The target is a DUF3304 domain-containing protein from Pseudomonadota.

Target sequence: MSKQIQSTKDWLLACLIGFALAACSWDETVAVSYGAYNHTDESIVSIVINGEGGILNASAHGEGGGVCCVVLPKRWRQGLMATIKWQEDDIPIFNPDGTRQFIDGVPATKESPWKERTVEVPKYEGELGTFFIHIFPGDEVKVLVHKYAAGYEGHPFPHPDSDKSPKGK

Starting minibinder sequence: NALIEFLKELLDLLEEFRENPVDVKEGLEKILEVFEKYKDSSEWIKRNLKIVEKAGITDEESFEYLINHLEFVAKRKLTKILEEQ

Here is the predicted structure of the unmutated complex.
Amino acid sequence: MSKQIQSTKDWLLACLIGFALAACSWDETVAVSYGAYNHTDESIVSIVINGEGGILNASAHGEGGGVCCVVLPKRWRQGLMATIKWQEDDIPIFNPDGTRQFIDGVPATKESPWKERTVEVPKYEGELGTFFIHIFPGDEVKVLVHKYAAGYEGHPFPHPDSDKSPKGK
Amino acid sequence: NALIEFLKELLDLLEEFRENPVDVKEGLEKILEVFEKYKDSSEWIKRNLKIVEKAGITDEESFEYLINHLEFVAKRKLTKILEEQ
Repeated sequence: MSKQIQSTKDWLLACLIGFALAACSWDETVAVSYGAYNHTDESIVSIVINGEGGILNASAHGEGGGVCCVVLPKRWRQGLMATIKWQEDDIPIFNPDGTRQFIDGVPATKESPWKERTVEVPKYEGELGTFFIHIFPGDEVKVLVHKYAAGYEGHPFPHPDSDKSPKGK
Repeated sequence: NALIEFLKELLDLLEEFRENPVDVKEGLEKILEVFEKYKDSSEWIKRNLKIVEKAGITDEESFEYLINHLEFVAKRKLTKILEEQ
């Protein structure tokens, strides 16, 4: 057997050992509640977090939540990301003359396209609390892990309903 | 209209579940039966059936969230329809 064949086997074994050691450093995870804040003028009828969910919603300038669960590393790490997909309300269909199209006696609509953002999860420490999602005009998404709701201590974004904002109180 | 009939039948079923607690498996089966009855009548119904099927409903907490979600989307859809009639 050639020296090159044995050297290749040793290199492959070292790679497998290295991969196994990296897998053994897997961080402990926790499941947390989540909620959404909708800062837009459009109702959001479905929100999906890292491929999970779809029954989370938030009306225009409102909130939704209480669906368990988002799985997070117990200890935050740099580069932690979350992918948020969401869908707004159905789009009305109009006839060429500008009147509302009706099909079988009801207003015709078409499905809004799914929107998507992958965003960094800011550093979190200690007791995790809730995974919050803020959706802003222009399809801007911010997320955080925090123990207090929007409008309360340390939450960096306002509540989307002005009646629940600290300014309105 | 079949979409309106679906929305009313679904909302009536969900209200029944709030008044008379049901086993999660039985409740989910009843919800799916209403969807199957009407699914070929509207793309809106088909889309929401897919959401229910993917929701992973296994316990009372997840079932309560499903009820809350379906009430939200069904009431809002029905309200928009009625406002334009």

All the structures and effects that follow are computed predictions, not measurements, and real binding may differ.

We begin with Asn1Ser/Arg76His. At the binder's tip, Asn1 hydrogen-bonds to the backbone of target Asp104 and rests on Val106, while Arg76, in helix 4, forms a salt bridge with target Asp89. The pair is predicted to be beneficial and becomes our template, the design we mutate next. His76 holds Asp89 through a hydrogen bond, Ser1 leans on Asp104, and binder Ala2 takes over the bonding to that residue. A salt bridge at 76 thus seems dispensable, though either mutation could explain the gain.

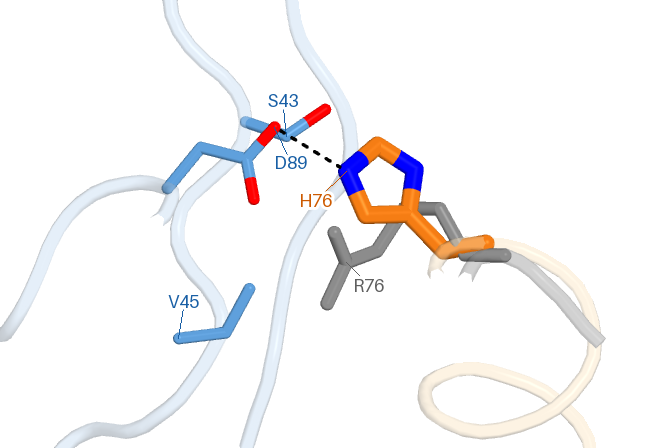
Arg76His near target Ser43, Val45 and Asp89, with the old side chain in gray, the new one in orange and target residues in blue. Here and below, any dashes link polar atoms that lie close in one sampled model; the text counts only contacts that most of the models share.

Next comes Ser1Asn/Leu3Ile. Ser1 lies against target Asp104, and Leu3, in helix 1, only grazes Val106. The result is inferior by the score. Asn1 regains its original contacts and Ile3 settles on Val106, but the binder's Ala2 loses its hydrogen bond. Extra contact with this target loop is apparently no guarantee of improvement.

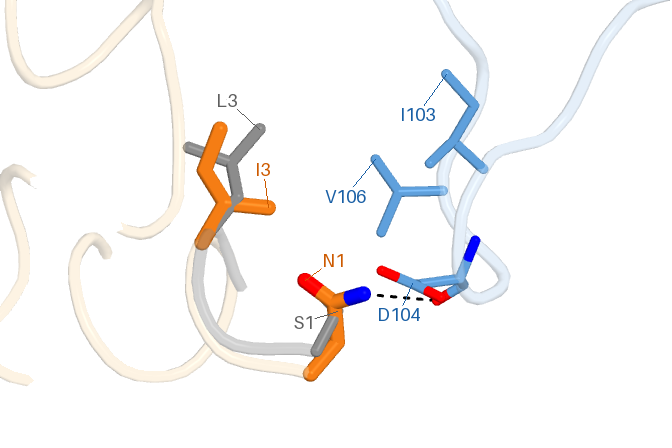
Ser1Asn/Leu3Ile beside target Ile103, Asp104 and Val106.

Tyr65Trp enlarges a helix 4 ring that sits on target Gly66 and Val67. Predicted affinity decreases. Tryptophan reaches target Gly65 too and bonds to the Gly66 backbone, while binder Ala2 again lets go of Asp104. The local contacts offer no clear explanation.

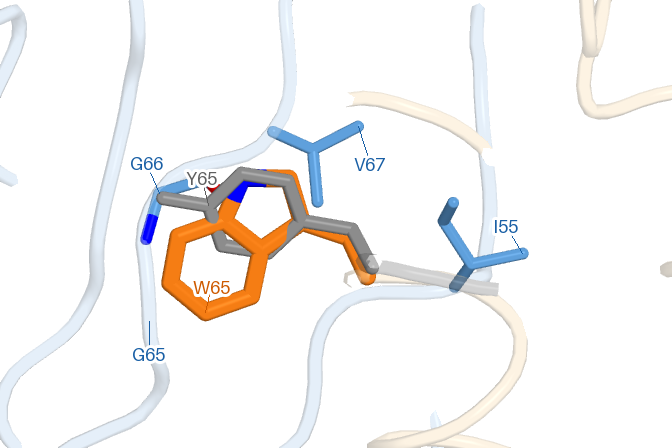
Tyr65Trp with target Ile55, Gly65, Gly66 and Val67.

Further along helix 4, Phe72Arg replaces a ring lying across target Val45, Asn57 and Ser59. This is predicted to be strongly deleterious. Arginine offers just a hydrogen bond to Asn57, and binder His69 loses its bond to the backbone of target Ile55. A flexible, charged chain probably cannot cover this surface as a flat ring does.

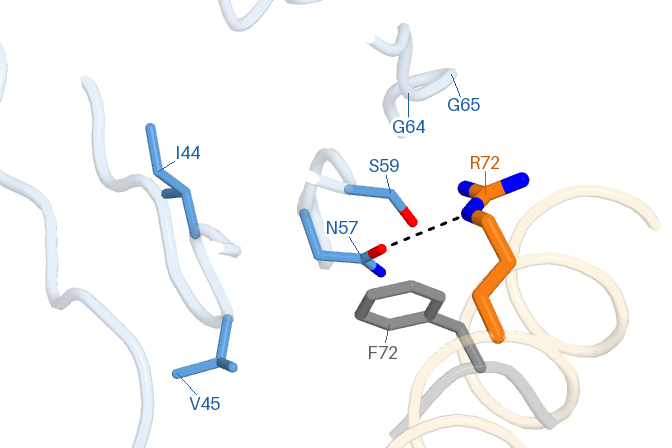
Phe72Arg among target Val45, Asn57 and Ser59.

Ala2Ser/Phe72Leu changes the same ring, along with the residue whose backbone bonds to target Asp104. The design is far inferior by the score. Ser2 has no lasting contact and Leu72 hardly reaches Asn57, although binder Ile51 now meets target Ile55. Hydrophobicity alone may be insufficient at 72, but the serine could share the blame.

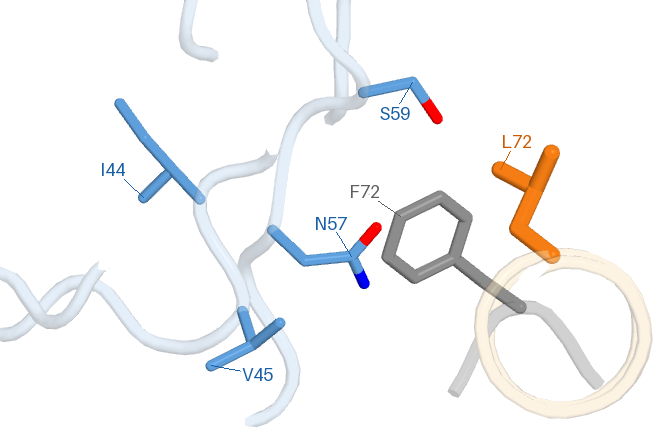
Phe72Leu near target Val45, Asn57 and Ser59.

Back in helix 1, Ile4Trp alters a side chain nestled against target Val106. Predicted affinity decreases sharply. The tryptophan finds no stable partner on the target, suggesting that it is too bulky to take the isoleucine's place.

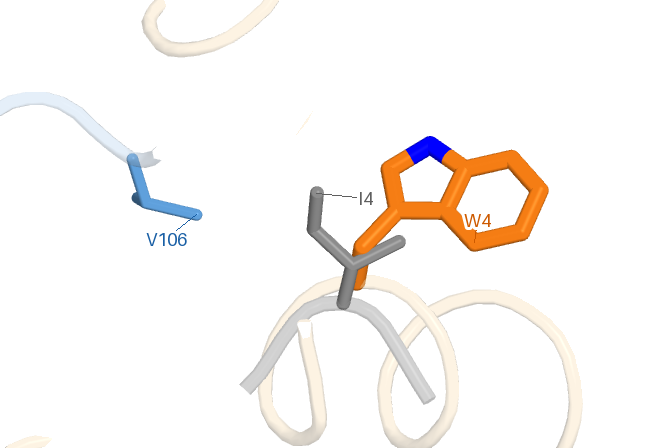
Ile4Trp beside target Val106.

Now we move to helix 3 with Arg47Lys/Ala55Ile. Arg47 forms a salt bridge with target Asp90 and lies against Glu111, while Ala55 brushes target Ile55. Together the mutations are predicted to be very harmful. Lys47 pairs with Glu111 and bonds to Gln87, abandoning Asp90, and the new isoleucine still scarcely touches the target. The binder's tip also releases Asp104. Arginine's broad charged group may suit Asp90 better, though this trial cannot isolate that effect.

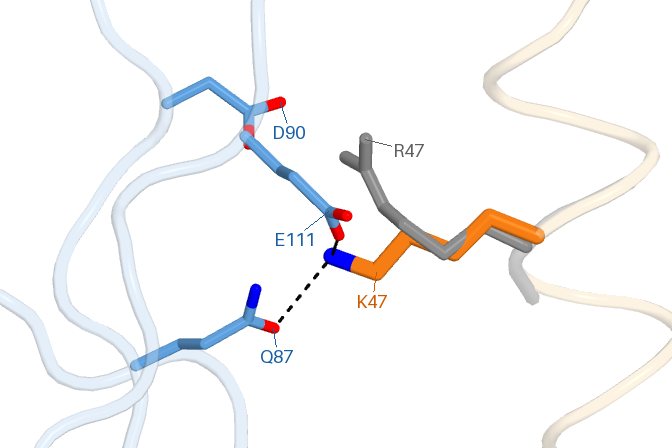
Arg47Lys with target Gln87, Asp90 and Glu111.

Ile51Lys/Tyr65Asp puts charges at two positions: Ile51, in helix 3, rests on target Gly54, and Tyr65 covers Gly66 and Val67. This design is superior by the score and becomes the template. Lys51 keeps Gly54 and bonds to the backbone of target Val45, while Asp65 touches Val67 and bonds to the backbone of Cys68. These new bonds plausibly outweigh the contacts lost between the binder's tip and Asp104, and between its Phe72 and Val45. We cannot divide the credit between the two mutations.

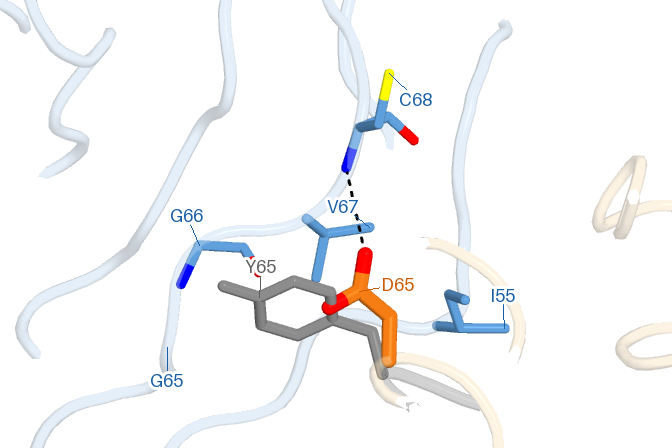
Tyr65Asp near target Gly66, Val67 and Cys68.

In Trp44Pro/Glu84Arg, the helix 3 tryptophan only skims target Asp90, whereas Glu84, late in helix 4, forms a salt bridge with Arg100 and touches Pro107. The pair is predicted to be severely deleterious. No reliable bound arrangement emerges, so there are no new contacts to read. Proline may disrupt the helix, and arginine would face a like charge on the target; either could be enough.

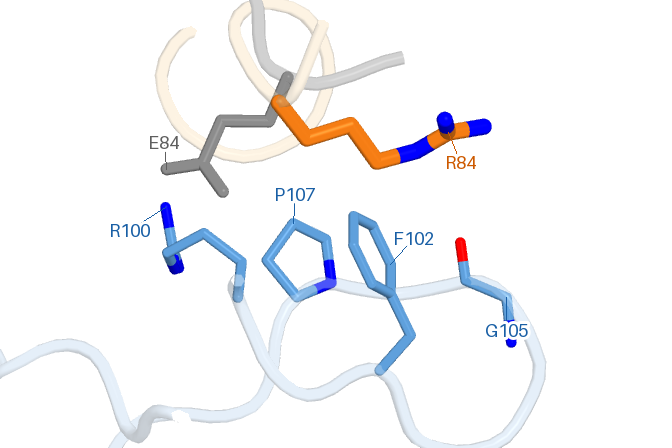
Glu84Arg with target Arg100, Phe102 and Pro107.

Glu61Ile/Asp65Met makes helix 4 more hydrophobic. Glu61 has no persistent target contact, and Asp65 touches Val67 and bonds to the Cys68 backbone. Predicted affinity decreases. Ile61 barely reaches Cys68, and Met65 lies on target Tyr34 and Ile55 instead. Losing the backbone bond is one possible cause, although contacts of binder Lys51 and His69 also shift.

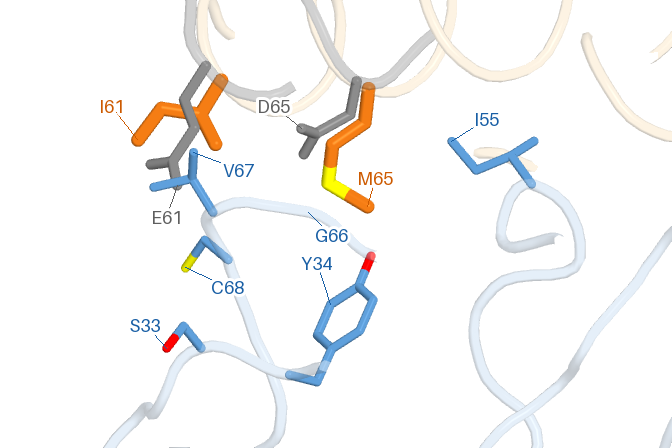
Glu61Ile/Asp65Met near target Tyr34, Ile55, Val67 and Cys68.

Leu49Phe changes a helix 3 residue that makes no consistent contact with the target. It is predicted to be helpful, and we carry it forward in the template. Phe49 stays off the interface too, but binder Glu61 now meets Val67, and Asp65 trades its packing on Val67 for Gly66 while gaining a hydrogen bond to Tyr34. The effect is presumably indirect, perhaps through adjusted packing among the binder's helices.

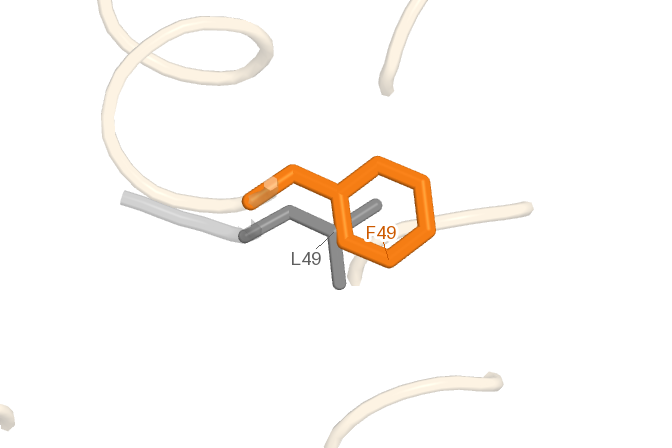
Leu49Phe, with no target residue near enough to be shown.

Asp65Phe replaces a side chain that now bonds to target Tyr34 and the backbone of Val67 and Cys68. The mutant is inferior by the score. Its ring spreads over target Ile55, Leu56, Gly65 and Gly66 but makes none of those hydrogen bonds. Broader packing apparently fails to compensate.

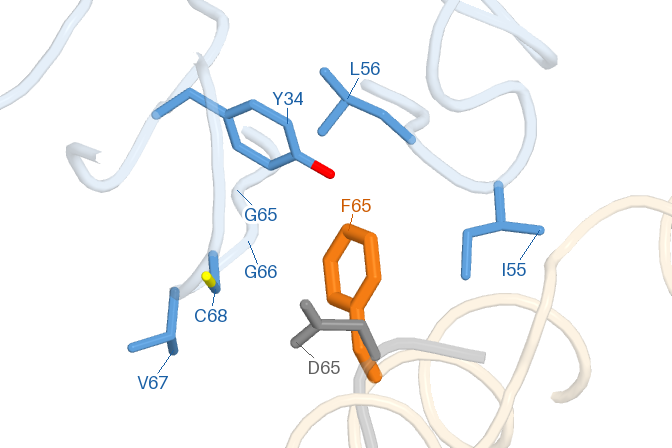
Asp65Phe among target Tyr34, Ile55, Leu56, Gly65 and Gly66.

Asp65Tyr/Lys77Gln exchanges the same aspartate for the original tyrosine and changes a helix 4 lysine that bonds to target Thr109. Predicted affinity decreases steeply. Tyr65 lies along target Gly65 through Cys68 and bonds to the backbone there, but misses Tyr34, while Gln77 has no steady partner. Since backbone bonds survive, the loss of Tyr34, Thr109 or both may be what matters.

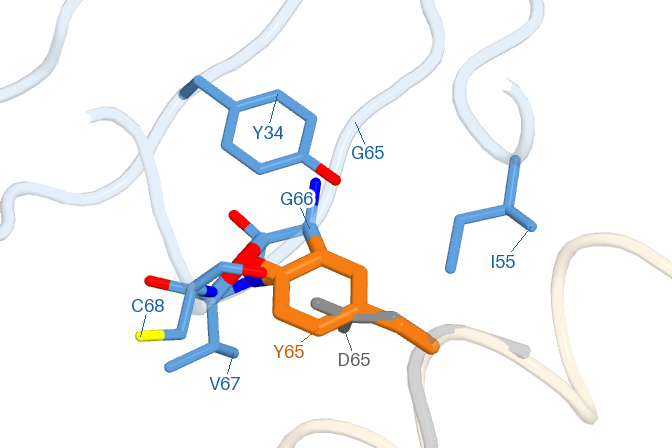
Asp65Tyr with target Tyr34, Gly66, Val67 and Cys68.

With Ile4Val/Ile81Met we turn to two residues that meet target Val106; Ile81, in helix 4, also touches Pro107. The combination is predicted to be harmful. Met81 keeps both contacts, but the shorter Val4 almost loses its own, and binder Lys51 leaves Val45 and Gly54. Taken with the tryptophan result, this hints that position 4 needs a close match in size, although the methionine may contribute.

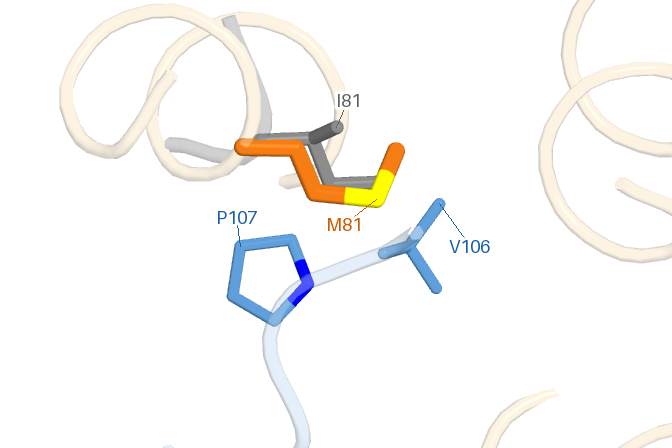
Ile81Met against target Val106 and Pro107.

His69Thr changes a helix 4 residue that packs against target Ile55 and Asn57, hydrogen-bonding to the backbone of the first and also to the second. This mutant is markedly inferior by the score. Threonine keeps only the packing on Ile55, and binder Asp65 loses its bonds to Tyr34 and Val67. Histidine's ring, with its two nitrogens, likely bridges a span that threonine cannot.

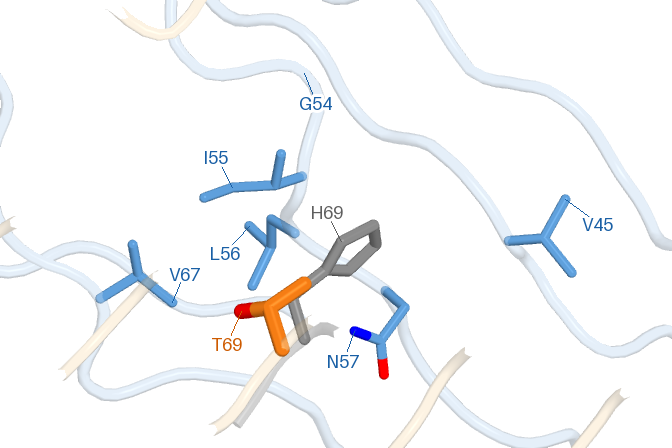
His69Thr near target Ile55, Leu56 and Asn57.

Asp65Glu/Phe72Lys lengthens the acid bonded to target Tyr34, Val67 and Cys68, and replaces the ring on Asn57 and Ser59. The pair is predicted to be deleterious. Glu65 touches target Gly65 through Val67 without those hydrogen bonds, while Lys72 bonds to Asn57 and the Glu63 backbone. Charge alone seems insufficient at 65, and the missing ring may also cost something, though the drop is smaller than with arginine at 72.

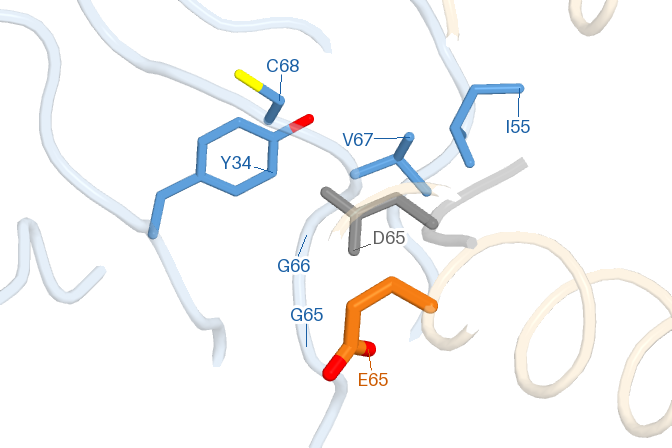
Asp65Glu with target Tyr34, Gly65, Gly66 and Val67.

Trp44Phe/Leu66Phe alters the tryptophan at the edge of target Asp90 and a helix 4 leucine resting on target Ile55. Here predicted affinity decreases greatly. Phe44 remains marginal, Phe66 loses steady contact, and binder Lys51 slips off Val45 and Gly54. The ring at 66 may fit poorly, or the binder's own packing may need Trp44.

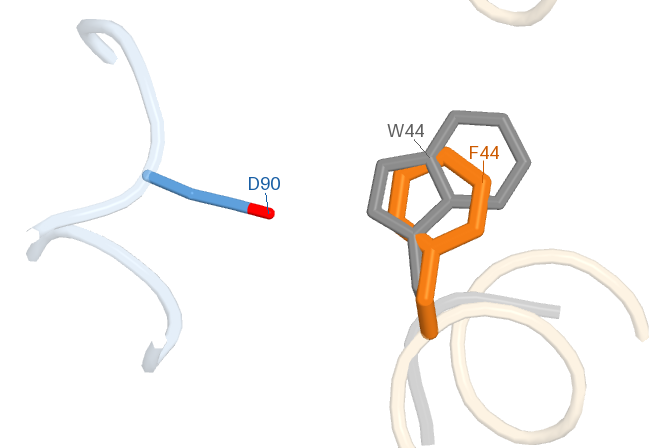
Trp44Phe beside target Asp90.

The best design overall is therefore the template that emerged from the Leu49Phe trial, carrying Asn1Ser/Leu49Phe/Ile51Lys/Tyr65Asp/Arg76His. It is far superior to the starting design by the score, and its interface is predicted with confidence.

Final sequence: SALIEFLKELLDLLEEFRENPVDVKEGLEKILEVFEKYKDSSEWIKRNFKKVEKAGITDEESFEDLINHLEFVAKHKLTKILEEQ

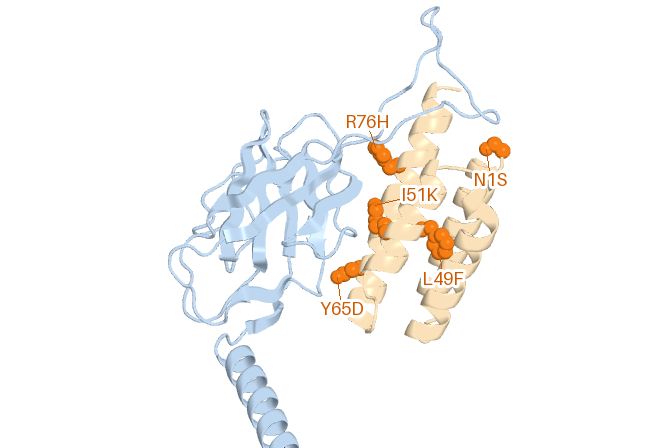
The final complex, with the target in pale blue, the binder in pale orange and side chains that differ from the start as orange spheres.

So what does this target want? The predictions favor an interface carried mainly by helix 4, with His69 bridging target Ile55 and Asn57, and a flat aromatic ring at 72 over Asn57 and Ser59. They favor a short acid at 65, bonding to Tyr34 and the backbone of Val67 and Cys68, and a medium-sized isoleucine at 4 against Val106. Away from the interface, phenylalanine is preferred to leucine at 49.

Other preferences are less certain, because those positions changed only in pairs or not at all. The best model keeps hydrophobic Leu66 on target Ile55 and Ile81 on Val106 and Pro107. Its Lys51 bonds to the Val45 backbone, His76 to Asp89, and Lys77 to Thr109. Opposite charges complete the fit, with binder Arg47, Lys80 and Glu84 facing target Asp90, Asp89 and Arg100, respectively.

The predictions argue against tryptophan at 4, threonine at 69, giving up the ring at 72, and swapping the aspartate at 65 for something larger. More tentatively, they discourage proline in helix 3 and a positive charge opposite target Arg100.